Client: My target is a YceI family protein from Bacteroidota: MKNIFLIFTTLFLFSLSAGAQNFITKNGKISLFSKTDAENIDAVNNQAVSVINTQTGSVAFSVLVNGFLFKKALMQEHFNENYLESGKYPKATFKGSIVDMSKVDFKKDGSYNVTVTGDLNMHNVTNKVTVPAVIVVKGNSLSANTTFKVKLDDYKIAVPKVVENNISKTIELKVDCNYEAR

My starting design is a 64-residue minibinder: SEELRRLREIADALTKLYRELRDAKAESGGETREELKKMQFEVVAIYKRVRYLINRVEEEEARQ

Folding the sequences together gives this model.
């Protein structure tokens, strides 16, 4: 009788824990893009860590700046040294939430358009961002994607005046993440 | 082609120059450091123009 009661209690507790699900990735994809006639930023990082809590709608990201890979080593060195200063500021982070949780049903397969807002920290500067995102629910997996722009000035990234007219003042971020239940 | 080889040599020289500027900048302060940073950006601008030409010539040679 004690063993049956203990098993039932354990299952009940696990069910409660599963109700507050975290969805996690350690290989989230973040792409950086900025196109001008004179300079392109074109980089991909496949090692972003992200957690979505489907009960609260909380969203977190963490990524190492040195993980952004460029096709040319010169451009990668230049980005790390003179844009984000990865030696001083090795990580970019986001902490926020899905503000319109009524627009997504994490228990039903489908594609959902939501709004995410939170604090993006980059170059040791924090700014609030509000972006649209698409969440796709499929069984015990979900994916999220978004595209938005950041201004270099908002993150205290100074571009020398001598090249100012030939370099974009914005960088496009594209986020594509596939999550598994934890 | 000789054109493509020469353009690639120019790109390599610009990469080497960039790294010399980086090393000099690391040992510098004040106005000198700021000027070396500006030169790094100028080298990158020239490098990207050279890479554009390389890509265009590669596409032309692939089409014959």
């Amino acid at each position: 009788m004690k063993n049956i009661f203990l098993i039932f209690t354990t299952l009940f507790l696990f069910s409660l824990s599963a109700g507050a699900q975290n969805f996690i990735t350690k290989n989230g994809k973040i792409s950086l893009f900025s196109k001008t006639d004179a300079e392109n930023i074109d980089a991909v990082n496949n090692q972003a860590v992200s957690v979505i809590n489907t009960q609260t709608g909380s969203v977190a990201f963490s990524v190492l700046v040195n993980g952004f890979l460029f096709k040319k080593a010169l451009m990668q060195e230049h980005f790390n040294e003179n844009y984000l200063e990865s030696g001083k500021y090795p990580k970019a982070t986001f902490k926020g939430s899905i503000v319109d949780m009524s627009k997504v049903d994490f228990k039903k397969d489908g594609s959902y358009n939501v709004t995410v807002t939170g604090d993006l920290n980059m170059h040791n500067v924090t700014n609030k961002v509000t972006v649209p995102a698409v969440i796709v629910v499929k069984g015990n997996s979900l994916s999220a994607n978004t595209t938005f722009k950041v201004k270099l000035d908002d993150y205290k990234i100074a571009v020398p005046k001598v090249v100012e007219n030939n370099i974009s003042k914005t960088i496009e971020l594209k986020v594509d993440c596939n999550y598994e239940a934890r | 082609s000789e054109e493509l080889r020469r353009l690639r040599e120019i790109a390599d020289a610009l990469t080497k120059l960039y790294r010399e500027l980086r090393d000099a900048k690391a040992e510098s302060g004040g106005e000198t450091r700021e000027e070396l940073k500006k030169m790094q950006f100028e080298v990158v601008a020239i490098y990207k123009r050279v890479r554009y030409l390389i890509n265009r010539v590669e596409e032309e040679e692939a089409r014959q």

Where does it sit?

Consultant: Its two helices cover a helical patch of the target that includes L74, M75, E77, H78, E81, N82 and Y83, along with target loops around E39, K72 and P160. Every structure and outcome here is a computed prediction, not a laboratory measurement. Each mutant is compared with the template, meaning the best design so far.

Client: On the binder's second helix, Q40 hydrogen-bonds to target N82, and E42 rests on target V162. How does Q40I/E42I change predicted affinity?

Consultant: It probably raises it, so this becomes the template. I40 only grazes target H78 and N82, while I42 keeps the V162 contact. Isoleucine plausibly suits that nonpolar valine better than glutamate does, though neither change is tested alone.

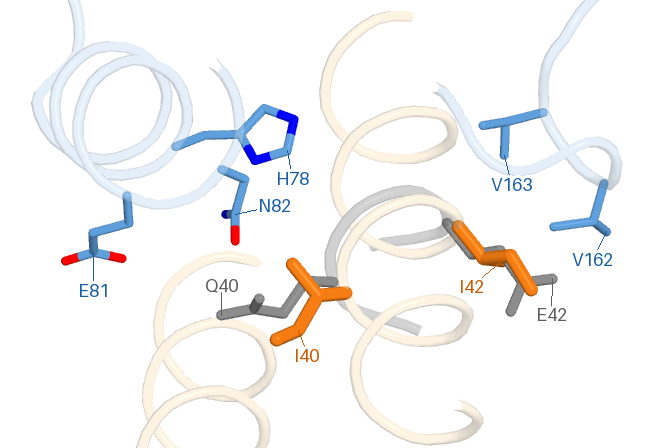
Q40I/E42I beside target H78, N82 and V162, with old side chains gray, new ones orange and target residues blue. Each close-up shows one of several predicted models, with close polar atoms joined by dashes; some don't hold up in repeat predictions, and the text doesn't count them.

Client: Binder L14, on the first helix, brushes target L74, and K38, on the second, lies against target V162. Is L14V/K38R expected to be affinity-enhancing, affinity-reducing or affinity-neutral?

Consultant: Affinity-reducing in the prediction, so the template stays. V14 still brushes L74, R38 scarcely reaches target P160, and binder Y18 loses contact with target E77. Thinner packing may be the cause.

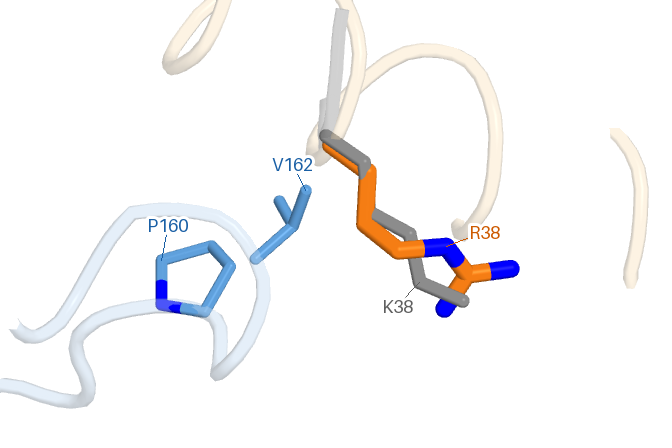
K38R beside target P160 and V162.

Client: Y18, on the binder's first helix, contacts target L74, E77 and H78, and hydrogen-bonds to E81, N82 and the H78 backbone. Second-helix N55 skims target A38 and E39. Could Y18T/N55E give a tighter hold?

Consultant: No, a far looser hold is predicted, and both changes are dropped. T18 retains only target L74, and E55 sits near the similarly negative target E39. Lost ring contacts and charge repulsion could both contribute.

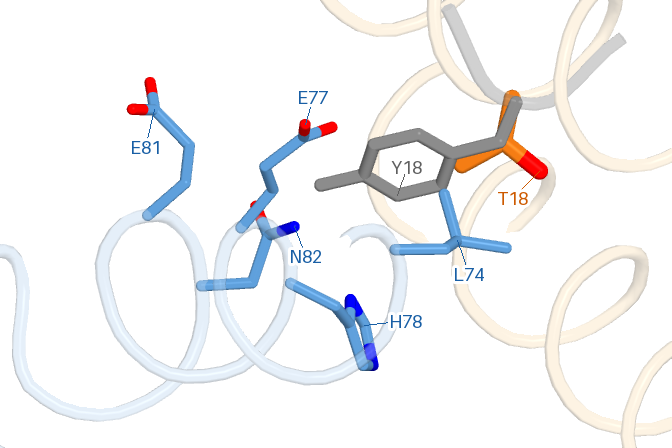
Y18T with target L74, E77, H78, E81 and N82.

Client: On the binder's second helix, K48 touches target M75, and R51 lies against target K72, another positive residue. In what direction, if any, would K48L/R51Q move binding?

Consultant: Upward, by the prediction, making this the template. L48 nestles against target E39, I41 and M75, and Q51 meets E39. Binder R49 also gains contact with target A38, and binder N55 hydrogen-bonds to E39. Better nonpolar packing and relief of repulsion are both plausible reasons.

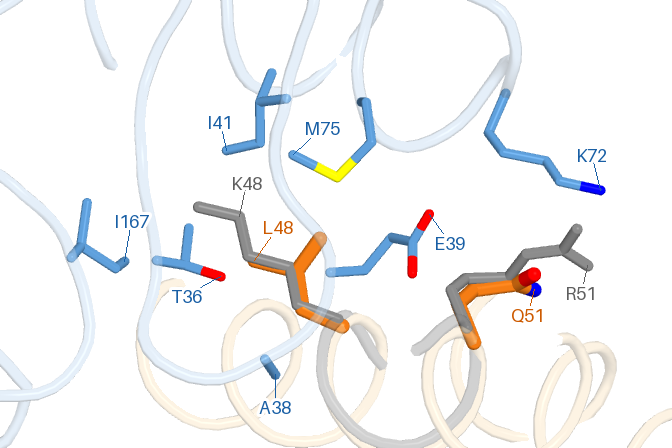
K48L/R51Q among target E39, I41, K72 and M75.

Client: Binder R19, on the first helix, forms a salt bridge with target E77. F41, on the second, sits among target H78, N82, Y83, P160 and V163. Would R19Y/F41V hurt the grip?

Consultant: Yes, it is predicted to weaken binding greatly, so the template stands. The mutant cannot be placed reliably on the target, leaving its contacts unknown. Removing both a charged partner and a large ring may take away too much support.

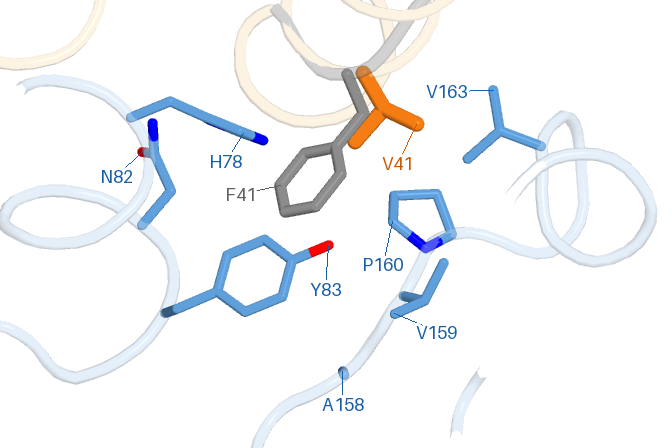
F41V laid onto the template's pose, with target H78, N82, Y83, P160 and V163.

Client: Binder L14 still grazes target L74, and K38 now rests on target P160. Would L14I/K38R bind better or worse than the template?

Consultant: Neither; predicted binding is about the same, and the template is kept. I14 and R38 preserve those contacts, and binder K25 gains a hydrogen bond to target N82. This hints that valine was the difficulty in L14V/K38R, although that mutant had a different template.

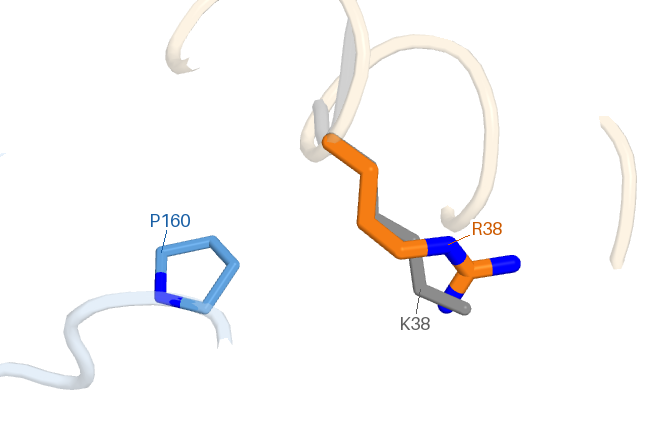
K38R beside target P160.

Client: Binder F41 spans target H78, N82, Y83, P160 and V163, while N55 hydrogen-bonds to target E39. How does F41S/N55H change predicted affinity?

Consultant: It probably lowers it sharply, so neither change is kept. S41 touches only target P160, and H55 finds no lasting partner. Serine seems too small to connect the target's helical patch and loop, and the lost hydrogen bond may add to the cost.

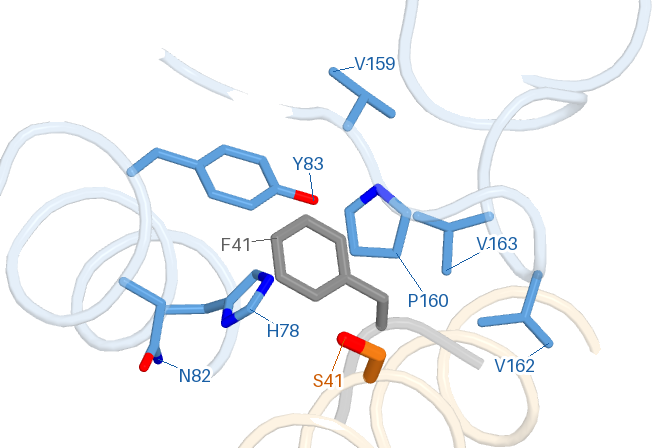
F41S with target H78, N82, Y83, P160 and V163.

Client: Binder Y18 has its network with target L74, E77, H78, E81 and N82, and second-helix Y47 covers target K72, L74 and M75. How would you categorise Y18H/Y47V?

Consultant: Strongly affinity-reducing, as modelled, and it is set aside. V47 keeps the same partners, but H18 holds only target L74, and binder R19 loses its bridge to target E77. That points toward position 18, without clearing the other change.

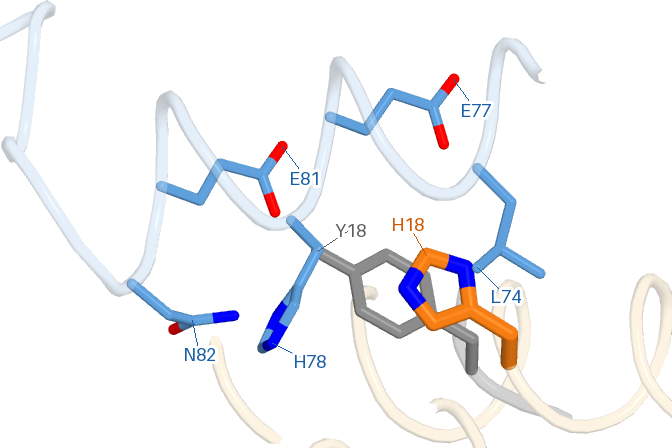
Y18H with target L74, E77, H78, E81 and N82.

Client: Binder I42 leans on target V162, and Q51 on target E39. Could I42E/Q51R tighten the hold?

Consultant: No, the computed hold is much looser, so the template remains. E42 hardly reaches V162, and binder V44 loses target L74 and M75. R51 gains a salt bridge to E39 but again lies near target K72. Lost packing and repulsion apparently outweigh the new bridge.

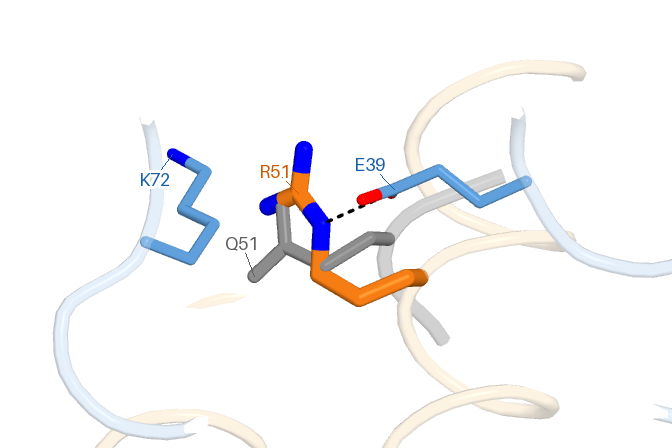
Q51R beside target E39 and K72.

Client: Binder F41 contacts target H78, N82, Y83, P160 and V163, and L48 contacts target E39, I41 and M75. Which way, if any, would F41W/L48Y move binding?

Consultant: Downward in the prediction, so it is not carried forward. W41 keeps its partners and adds target V159 and I167. Y48 leaves I41 and M75 for target residues 37 to 40, while binder Q51, Y52 and N55 lose contacts there. The bulky tyrosine may disturb that region, so tryptophan's own effect remains unclear.

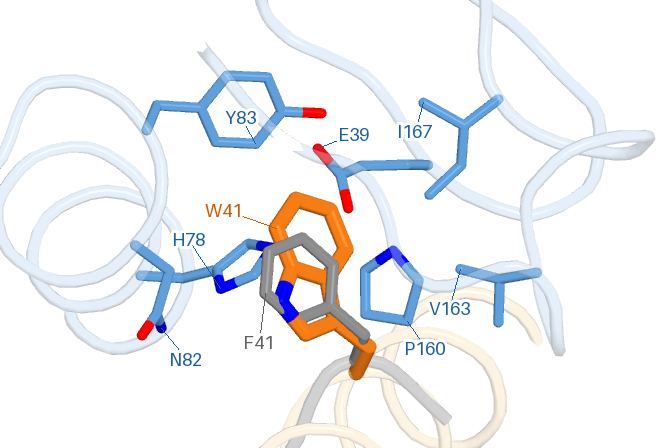
F41W with target H78, N82, Y83, P160, V163 and I167.

Client: T15, on the binder's first helix, touches target L74. V44, on the second, touches target L74, M75 and H78. Would T15I/V44L hurt the grip?

Consultant: Yes, weaker binding is expected, and the template is unchanged. I15 still meets L74, but L44 keeps only H78, and binder Y18 loses its hydrogen bond to target E81. Leucine may fit poorly in a space that suits valine.

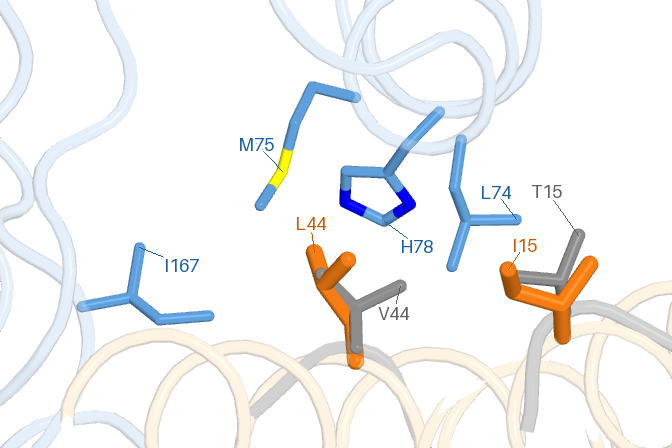
T15I/V44L beside target L74, M75 and H78.

Client: On the binder's first helix, R19 forms a salt bridge with target E77, and R22 with both E77 and E81. Would R19V/R22P bind better or worse than the template?

Consultant: Far worse, by the prediction, so it is discarded. No dependable bound arrangement emerges from which to read contacts. Both positive charges are gone, and proline probably disrupts the helix too.

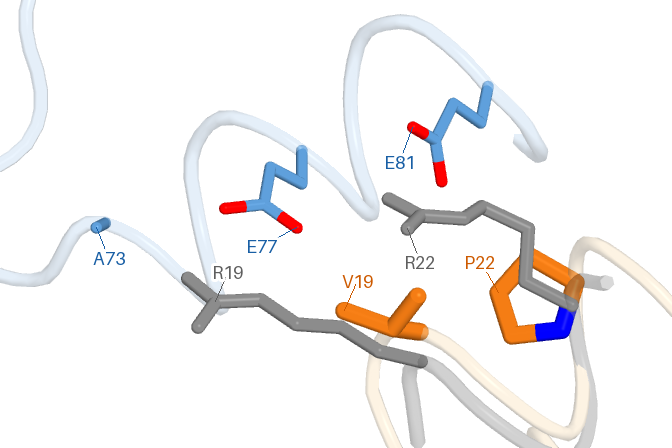
R19V/R22P laid onto the template's pose, with target A73, E77 and E81.

Client: Binder E27, on the first helix, has no consistent target partner, while L48 sits against target E39, I41 and M75. How does E27V/L48R change predicted affinity?

Consultant: It probably lowers it, so the template stays. V27 also lacks a partner. R48 touches M75 and hydrogen-bonds to target T36, but binder R49 loses a bridge to target D37, and binder Q51 and N55 let go of E39. A long, charged side chain likely suits this partly nonpolar spot less well.

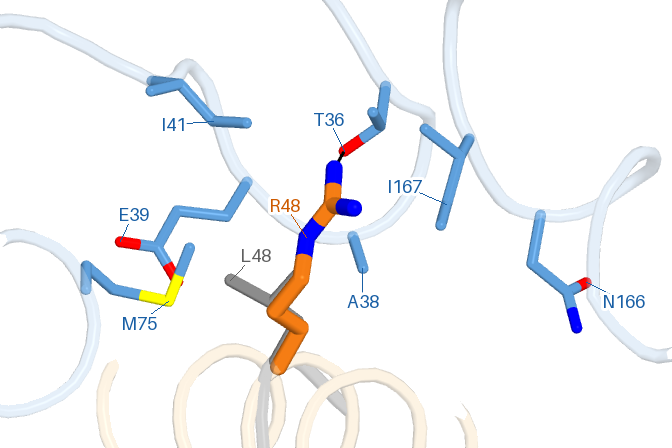
L48R among target T36, E39, I41 and M75.

Client: Binder I40 skims target H78 and N82, which F41 contacts along with target Y83, P160 and V163. Which category fits I40M/F41D?

Consultant: Affinity-reducing, by a large predicted margin, and neither change is kept. M40 only brushes target E81 and N82, D41 retains just P160, and binder Y18 loses its hydrogen bonds to E81 and N82. Putting a small, charged group in place of the ring is the likelier cause.

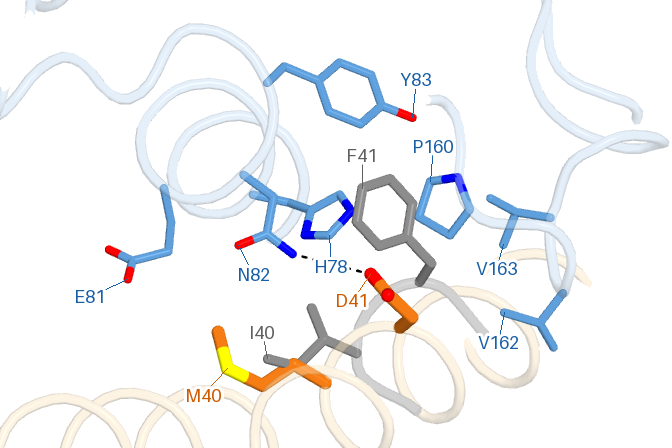
I40M/F41D with target H78, E81, N82, Y83 and P160.

Client: Binder Y18 lies on target L74, E77 and H78, hydrogen-bonding to E81, N82 and the H78 backbone. Binder I40 grazes H78 and N82. Could Y18W/I40Q give a tighter hold?

Consultant: Yes, a tighter hold is predicted, and this becomes the template. W18 spreads over target L74, E77, H78 and E81 and hydrogen-bonds to H78. Binder Q40 and K25 hydrogen-bond to target N82, and K25 bridges to E81 as binder R22 releases that bridge. The broader ring and restored polar contacts may share the credit.

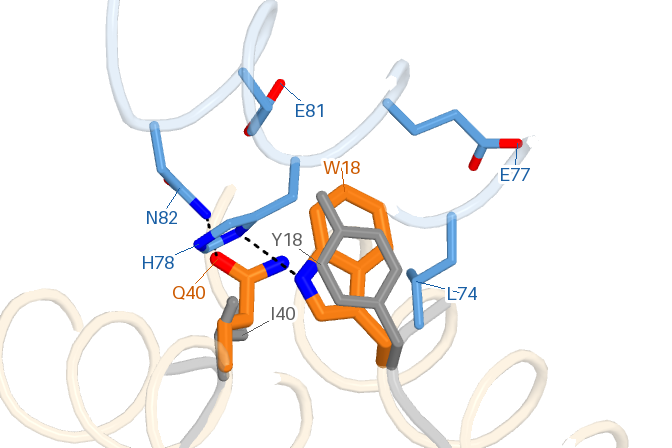
Y18W/I40Q with target L74, E77, H78, E81 and N82.

Client: Which design is best overall?

Consultant: That template, which is predicted to bind far better than the start, with a confidently modelled interface. It carries Y18W/E42I/K48L/R51Q, with position 40 back to glutamine: SEELRRLREIADALTKLWRELRDAKAESGGETREELKKMQFIVVAIYLRVQYLINRVEEEEARQ

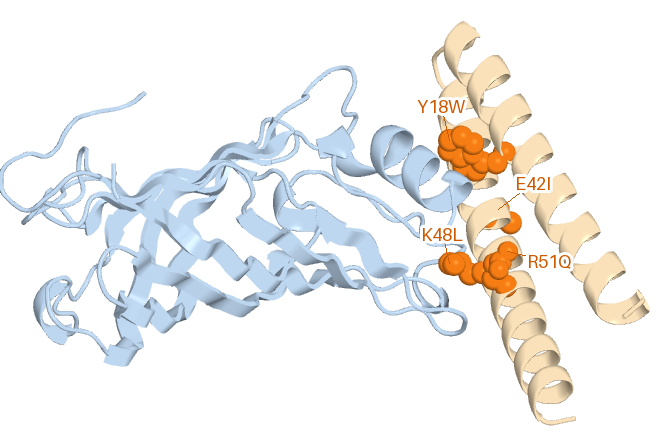
The final complex, with the target pale blue, the binder pale orange and side chains that differ from the start as orange spheres.

Client: What does this target want from a binder?

Consultant: The predictions favor large aromatic side chains at binder positions 18 and 41: tryptophan over target L74 through E81, and phenylalanine between target H78 and the P160 loop. Around them they favor moderately sized nonpolar residues, with binder I42 on target V162, V44 on target M75 and H78, and L48 on target I41 and M75. Positive binder R19, R22 and K25 complement target E77 and E81, while neutral, polar Q40 meets target N82, and Q51 and N55 meet target E39.

They disfavor small or polar replacements for either ring, a positive or bulky residue at binder position 48, like charges facing target E39 or K72, and proline within the first helix. Because the changes come in pairs, each single-position preference remains an inference.